Client: The target is a DUF4189 domain-containing protein from Pseudomonadota, and the binder is a 94-residue minibinder.

Target sequence: MIKKSFVFTALVFATCLVPPPATAEEETGLAAIHDQRREGNRICMSSHFHYGSSSGHKTRKEAEIAAIRDWAGFTAWEYGLPWGSYRLAASKSMNCSQSGATWGCQVEARPCKPITRKKG

Starting design: MAYVSEISVADNKEEIISIIKEALELSEDGAFQLFIGTDNDDIYFVESYDGIISVYLYDDDDDDDDPIYVAESAEELYEWLEENFDKVKIYAYN

Computed backbone of the complex, before any changes:
């Protein structure tokens, strides 16, 4: 029930042109400023990348996960939850390095969303 | 925010099922992924769509990405974890 706590689109319709990042459950409208294309069963940003980063992790795998979560969290915050799946993202690139005993990673990928249609 | 603690799978059944259920509600329609690190040093992405839970191995370079396991409930996913691993780290969404 957490993310579906709510969207009162009916209440906000008079001002809905304003609050793009307010609803983490829905698309925010900000994705529409970028060119998008269909890639298989997904709609993807054609050329726009998002980035994520991490540092200070004990293992490379932990650093990779942290960078992915950073990417996904920012992407879902900016565009809405349907865009925040790293598995669905396109043009993924992950680069990691070690500094002393800890790891950091940087990730980039073009956000994608699933093509879904649900009738209530 | 529930995440990131290496925990015994057998000893934490109710907690793991609860974390899975919470994370899967948030991943509906492909939005977020639950990440599970295992004692074999593998990491899995776990997603739900329409009540079907799909498990994917992280670090597969192939875009032709098939799930390695499919579960129909959080309890079934827990059973898979318990059968295959002694300890896990669960990285729930923020």
């Amino acid at each position: 029930m957490i993310k579906k706590s709510f969207v009162f689109t009916a209440l906000v319709f008079a001002t809905c042109l304003v609050p793009p990042p307010a609803t983490a459950e829905e698309e925010t409208g900000l994705a529409a400023i970028h060119d998008q294309r269909r890639e298989g069963n997904r709609i993807c940003m054609s050329s726009h990348f998002h980035y994520g980063s991490s540092s200070g992790h004990k293992t490379r795998k932990e650093a990779e996960i942290a960078a992915i979560r950073d990417w996904a969290g920012f992407t879902a915050w900016e565009y809405g939850l349907p865009w925040g799946s790293y598995r669905l993202a396109a043009s993924k690139s992950m680069n990691c390095s070690q500094s002393g005993a800890t790891w950091g990673c940087q990730v980039e990928a073009r956000p994608c969303k699933p093509i879904t249609r649900k009738k209530g | 925010m529930a995440y990131v603690s290496e925990i015994s799978v057998a000893d934490n059944k109710e907690e793991i099922i609860s974390i899975i259920k919470e994370a899967l509600e948030l991943s509906e329609d492909g939005a977020f992924q639950l990440f599970i690190g295992t004692d074999n040093d593998d990491i899995y992405f776990v997603e739900s769509y329409d009540g079907i839970i799909s498990v994917y191995l992280y670090d597969d370079d192939d875009d032709d990405d098939d799930p390695i396991y499919v579960a129909e409930s959080a309890e079934e996913l827990y059973e898979w974890l318990e059968e295959n691993f002694d300890k896990v780290k669960i990285y729930a969404y923020n």

How does it sit?

Consultant: It lays its strands across a helix of the target and the neighboring residues. Binder F35, I43 and Y91 gather around target I65, while binder F45 and Y56 lean on target R87. Binder E47 forms a salt bridge with that arginine and a hydrogen bond to target S85. Binder Y58 hydrogen-bonds to target E64, and binder K89 pairs with target E62.

All structures and outcomes here are computed, and none has been tested by experiment. Each trial is compared with the template, the best design so far.

Client: What happens with I to P at position 43 and E to R at position 47?

Consultant: Predicted affinity is far lower, and no reliable pose emerges. Binder I43 rests against target K61 and I65, and proline probably disturbs its strand. Arginine at 47 would put a positive charge beside target R87, where glutamate offers a negative one. Either edit could be responsible.

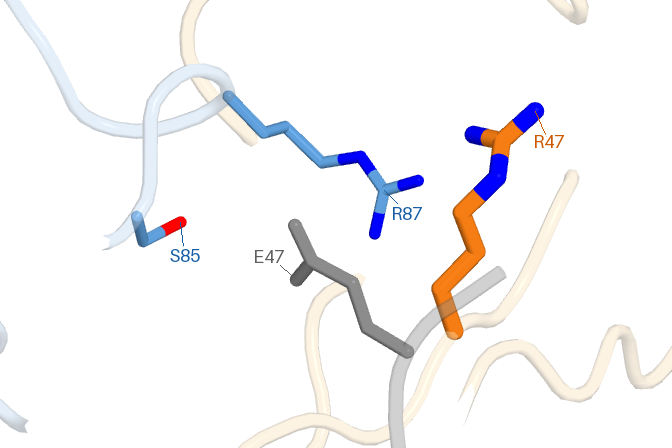
E to R at binder position 47 near target S85 and R87, with the old side chain gray, the new one orange and target residues blue. Only one of the repeated predictions is pictured each time, with dashes for its possible hydrogen bonds; the discussion ignores those that don't recur across predictions.

Client: And E to V at position 22 with E to M at position 25?

Consultant: The modelled interface is about as good as before. Both positions lie in the binder's first helix and make no lasting contact with the target in either form, so the template stays.

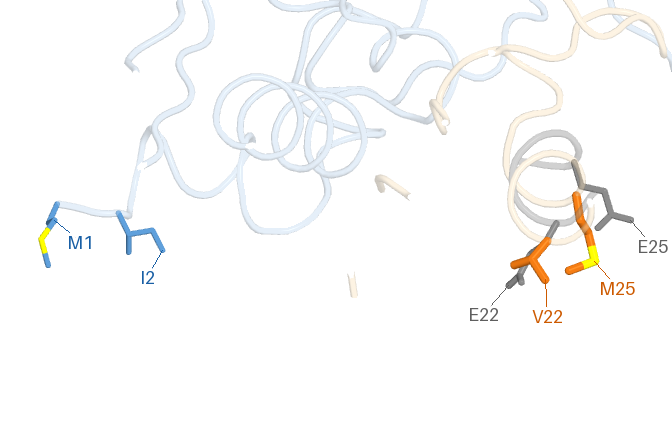
E to V at position 22 and E to M at position 25, with target M1 and I2.

Client: What about F to E at position 32 and E to Y at position 47?

Consultant: This pair is expected to reduce affinity, and the binder's placement becomes uncertain. Binder F32 has no steady contact to lose, though a charge there might unsettle its strand. Tyrosine at 47 cannot supply the salt bridge to target R87.

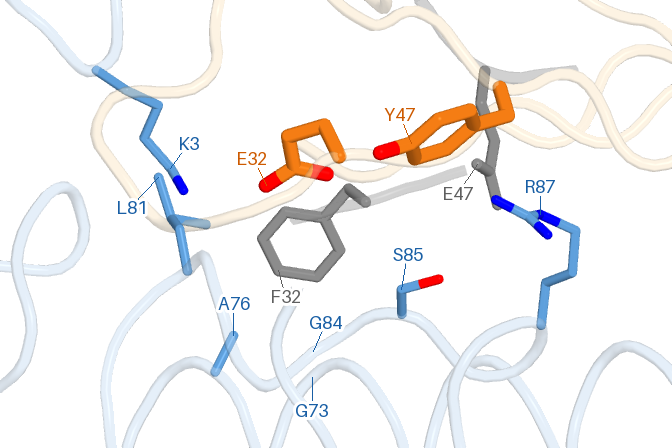
F to E at position 32 and E to Y at position 47, overlaid on the earlier pose near target L81, S85 and R87.

Client: Suppose we take L to I at position 26 and E to Q at position 47?

Consultant: The modelled interface deteriorates, again without a dependable pose. Binder L26 only grazes target I2 and L81. Glutamine keeps glutamate's shape but drops its charge, which suggests that the attraction to target R87 matters, although the two edits aren't separated.

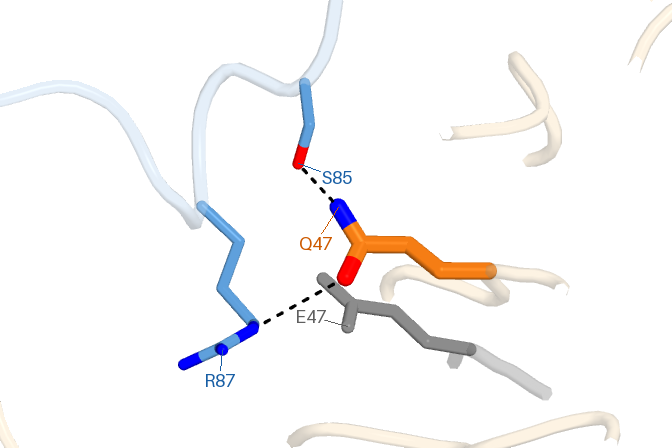
E to Q at position 47, beside target S85 and R87.

Client: How about V to I at position 4, L to M at position 26 and E to K at position 28?

Consultant: Predicted affinity hardly moves. Binder position 4 stays clear of the interface, M26 brushes target L81 as leucine does, and K28 loses only a faint touch on target K118.

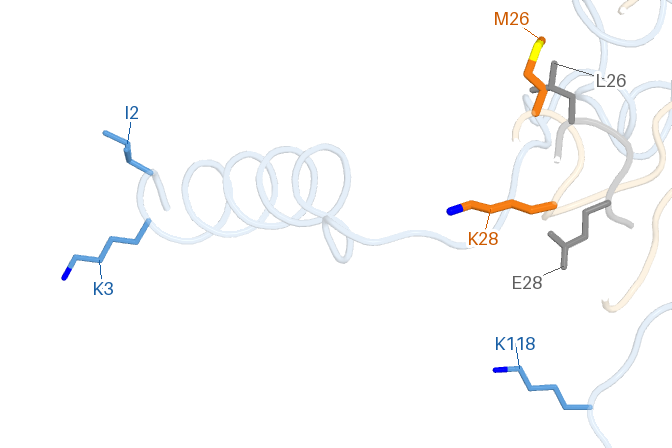
L to M at position 26 and E to K at position 28, with target I2, K3 and K118.

Client: What of E to L at position 25, F to L at position 35 and D to W at position 65?

Consultant: No real change in affinity is expected. Binder L25 makes no steady contact, L35 keeps target I65 and I68 but lets go of R69, and binder W65 lies against target R87 and K92. As the pose shifts, binder F45 reaches target I68 and binder Y93 reaches target A72, but binder Y58 loses its hydrogen bond. Gains and losses may cancel.

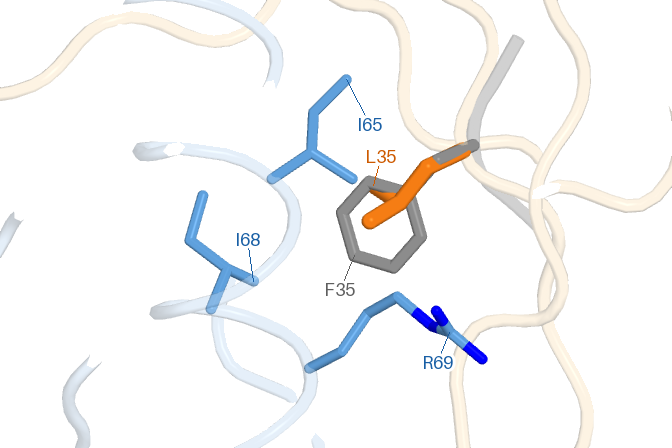
F to L at position 35, near target I65, I68 and R69.

Client: And F to Y at position 32 with G to L at position 37?

Consultant: Predicted affinity is far higher, and this becomes the template. Glycine has no side chain to offer, whereas binder L37 settles against target I65, extending the hydrophobic cluster. Position 32 has no steady contact before or after, so leucine is the likelier cause, though it isn't tested alone. The pose shifts, drawing binder A31 off target L81.

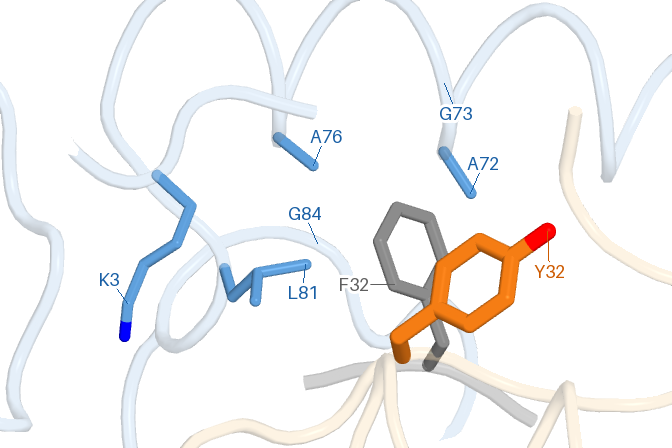
F to Y at position 32, with target A72, G73, A76 and L81.

Client: What comes of Y to L at position 32 and Y to I at position 93?

Consultant: The modelled interface holds level. Binder L32 picks up target S85 while binder Q33 loses it, and position 93 trades target G73 for A72. These look like even exchanges, and neither edit is kept.

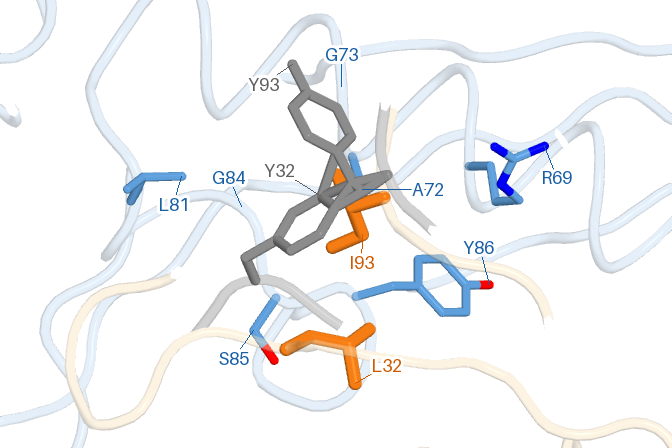
Y to L at position 32 and Y to I at position 93, with target A72, G73 and S85.

Client: How do L to N at position 37, F to M at position 45 and Y to R at position 56 fare?

Consultant: Together they are expected to reduce affinity sharply. Polar N37 in the binder loses target I65, M45 keeps target R87 but loses Y86, and R56 brings its positive charge close to target R87. The pose also moves. Lost hydrophobic contact and repulsion could both contribute.

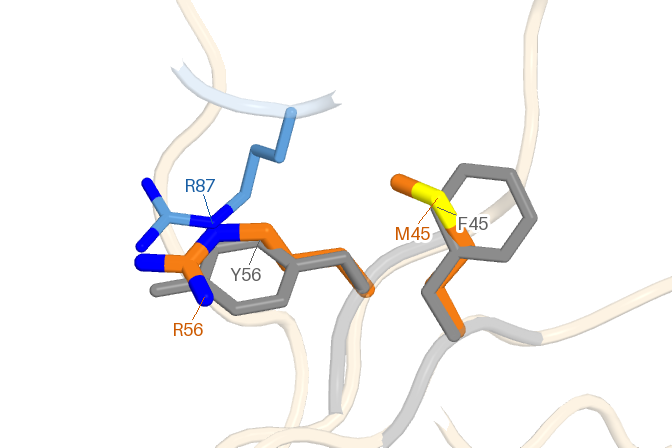
F to M at position 45 and Y to R at position 56 around target R87, with the old binder overlaid on the new pose.

Client: What about A to G at position 31, D to E at position 41 and Y to K at position 58?

Consultant: The modelled interface improves, and all three edits enter the template. Binder K58 replaces a hydrogen bond to target E64 with a salt bridge, its long chain touching target I68 and M94. Binder G31 gives up target S85 and makes a backbone hydrogen bond with L81, while position 41 still just skims target K61. In the shifted pose, binder F45 gains target I68, and the backbone bond to target R69 passes from binder A92 to Y93. No single edit can take the credit.

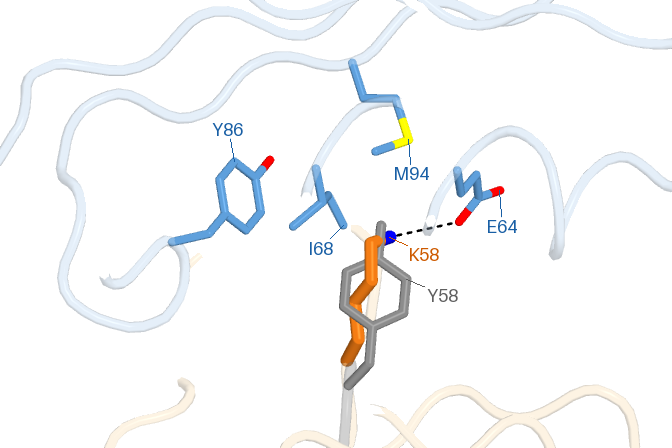
Y to K at position 58, with target E64, I68 and M94.

Client: And L to H at position 37 with K to F at position 58?

Consultant: Predicted affinity is much lower, with no trustworthy pose. Histidine is a more polar, rigid substitute for the binder leucine lying against target K61 and I65. Phenylalanine at 58 can offer target E64 neither a salt bridge nor a hydrogen bond. Both are plausible costs.

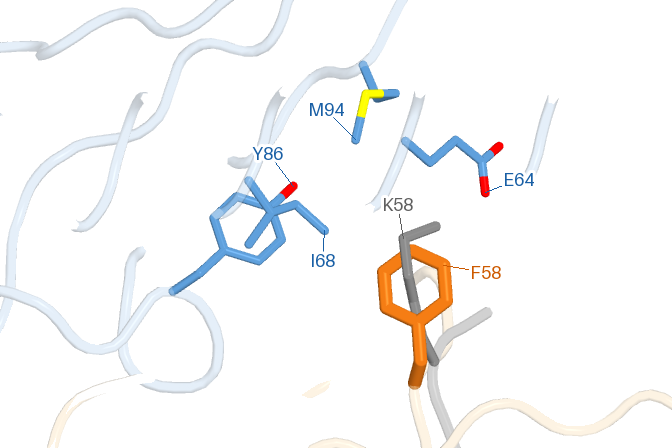
K to F at position 58, near target E64, I68 and M94.

Client: What follows from Y to P at position 32 and F to I at position 35?

Consultant: The modelled interface improves greatly, making this the template. Binder P32 nestles against target L81, G84 and S85, where tyrosine has no steady contact. The smaller I35 keeps target I65 but releases I68 and R69. The pose shifts: binder Y93 meets target A72 and S85, and binder A92 takes back the bond to target R69. The compact side chains may allow a closer fit, though their shares are unknown.

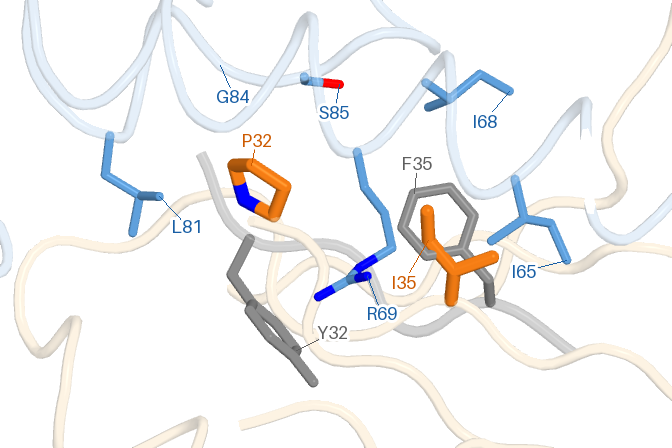
Y to P at position 32 and F to I at position 35, with target I65, L81, G84 and S85.

Client: How about F to I at position 45, K to R at position 58 and A to V at position 92?

Consultant: These are expected to reduce affinity. Binder R58 preserves the salt bridge to target E64, and V92 the backbone bond to target R69. But binder I45 loses target I68 and R87, suggesting that the aromatic ring's reach matters. Binder Y93 also slips toward target R69, losing S85 and its hydrogen bond to the backbone of target Y86.

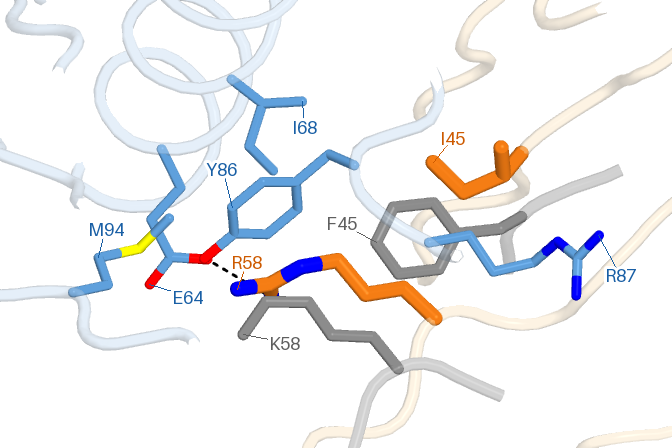
F to I at position 45 and K to R at position 58, with target E64, I68 and R87.

Client: And E to K at position 15 with D to E at position 66?

Consultant: Predicted affinity is essentially unchanged. Neither binder position, one in a helix and one in a loop, engages the target before or after.

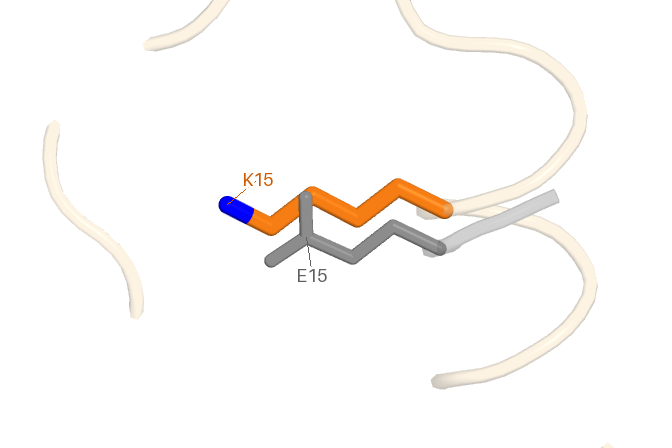
E to K at position 15, with no target residue near enough to draw.

Client: What happens with P to L at position 32, E to Y at position 47 and D to W at position 64?

Consultant: The modelled interface deteriorates badly as the pose shifts. Binder L32 loses proline's contacts around target L81. Binder Y47 hydrogen-bonds to target S85 and the backbone of R87, and binder W64 leans on that arginine, but the salt bridge is gone. The added contacts apparently cannot cover these losses.

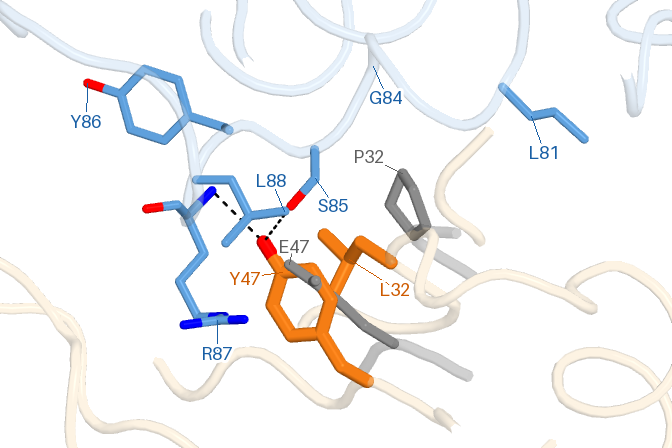
P to L at position 32 and E to Y at position 47, with target L81, G84, S85 and R87.

Client: What of E to R at position 41, E to D at position 47 and Y to L at position 49?

Consultant: Predicted affinity is lower. In a shifted pose, binder R41 gains a hydrogen bond to target T59, but binder L49 loses target P114. Binder D47 retains the salt bridge to target R87, yet loses the close packing there and the bond to target S85. Length may matter at 47 as well as charge.

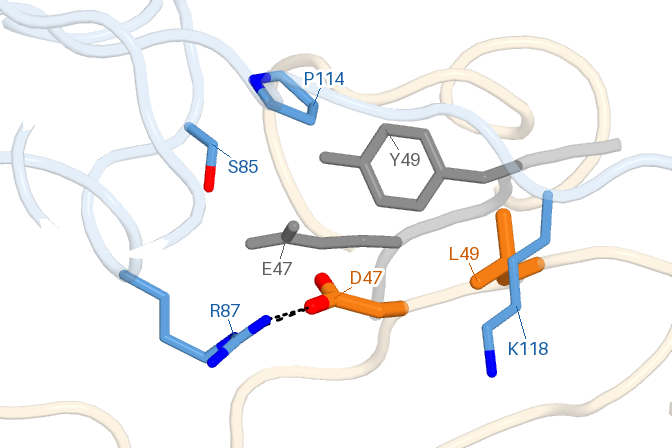
E to D at position 47 and Y to L at position 49, with target S85, R87 and P114.

Client: And K to Y at position 58 with D to E at position 60?

Consultant: Affinity is expected to stay about the same, so the template stands. Binder Y58 hydrogen-bonds to target E64 and still touches I68, while binder E60 brings a like charge near target E64. The lysine salt bridge therefore looks replaceable.

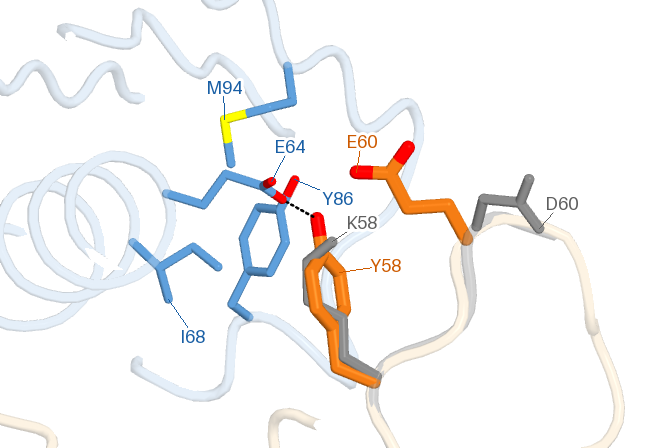
K to Y at position 58 and D to E at position 60, with target E64 and I68.

Client: What about G to E at position 31, I to E at position 43 and Y to E at position 93?

Consultant: Predicted affinity is drastically lower, and no convincing pose remains. Binder E31 would add a charge near target L81, and E43 another against hydrophobic target I65. Binder E93 removes the ring that lies on target A72 and S85 and bonds to the Y86 backbone. Any of these might be costly.

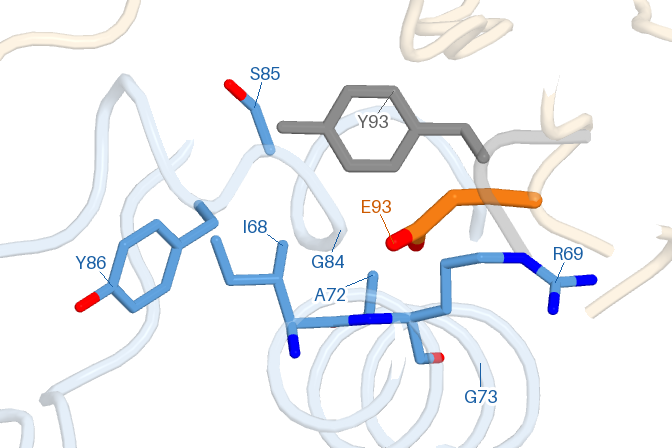
Y to E at position 93, overlaid on the earlier pose near target A72, S85 and Y86.

Client: Which design is best overall?

Consultant: The template carrying G31, P32, I35, L37, E41 and K58. Its modelled interface is confident, and its predicted affinity is far higher than the starting design's.

Final design: MAYVSEISVADNKEEIISIIKEALELSEDGGPQLIILTDNEDIYFVESYDGIISVYLKDDDDDDDDPIYVAESAEELYEWLEENFDKVKIYAYN

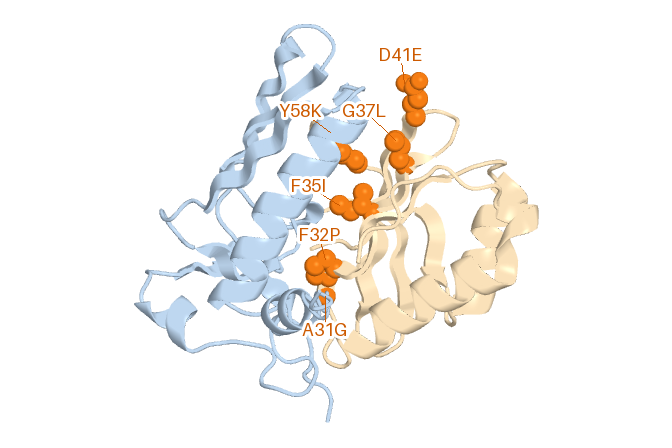
The final complex, with the target pale blue, the binder pale orange and side chains that differ from the start as orange spheres.

Client: So what does this target want from a binder?

Consultant: The predictions favor hydrophobic cover for target I65 from binder I35, L37, I43 and Y91, and a proline at binder position 32 against target L81, G84 and S85. Around target R87, they favor glutamate at binder position 47 and aromatic rings at 45 and 56. Every trial replacing that glutamate lowers predicted affinity, though always alongside other edits.

At binder position 58, lysine or tyrosine can both partner target E64 and touch I68. Binder K89 pairs with target E62, Y49 covers target P114, and residues 92 to 94 hold the stretch from target R69 to G73.

The predictions argue against positive charge facing target R87, polar side chains at binder positions 37 and 43, proline at 43 and smaller side chains at 45. Edits to the binder's first helix, away from the interface, offer no predicted gain.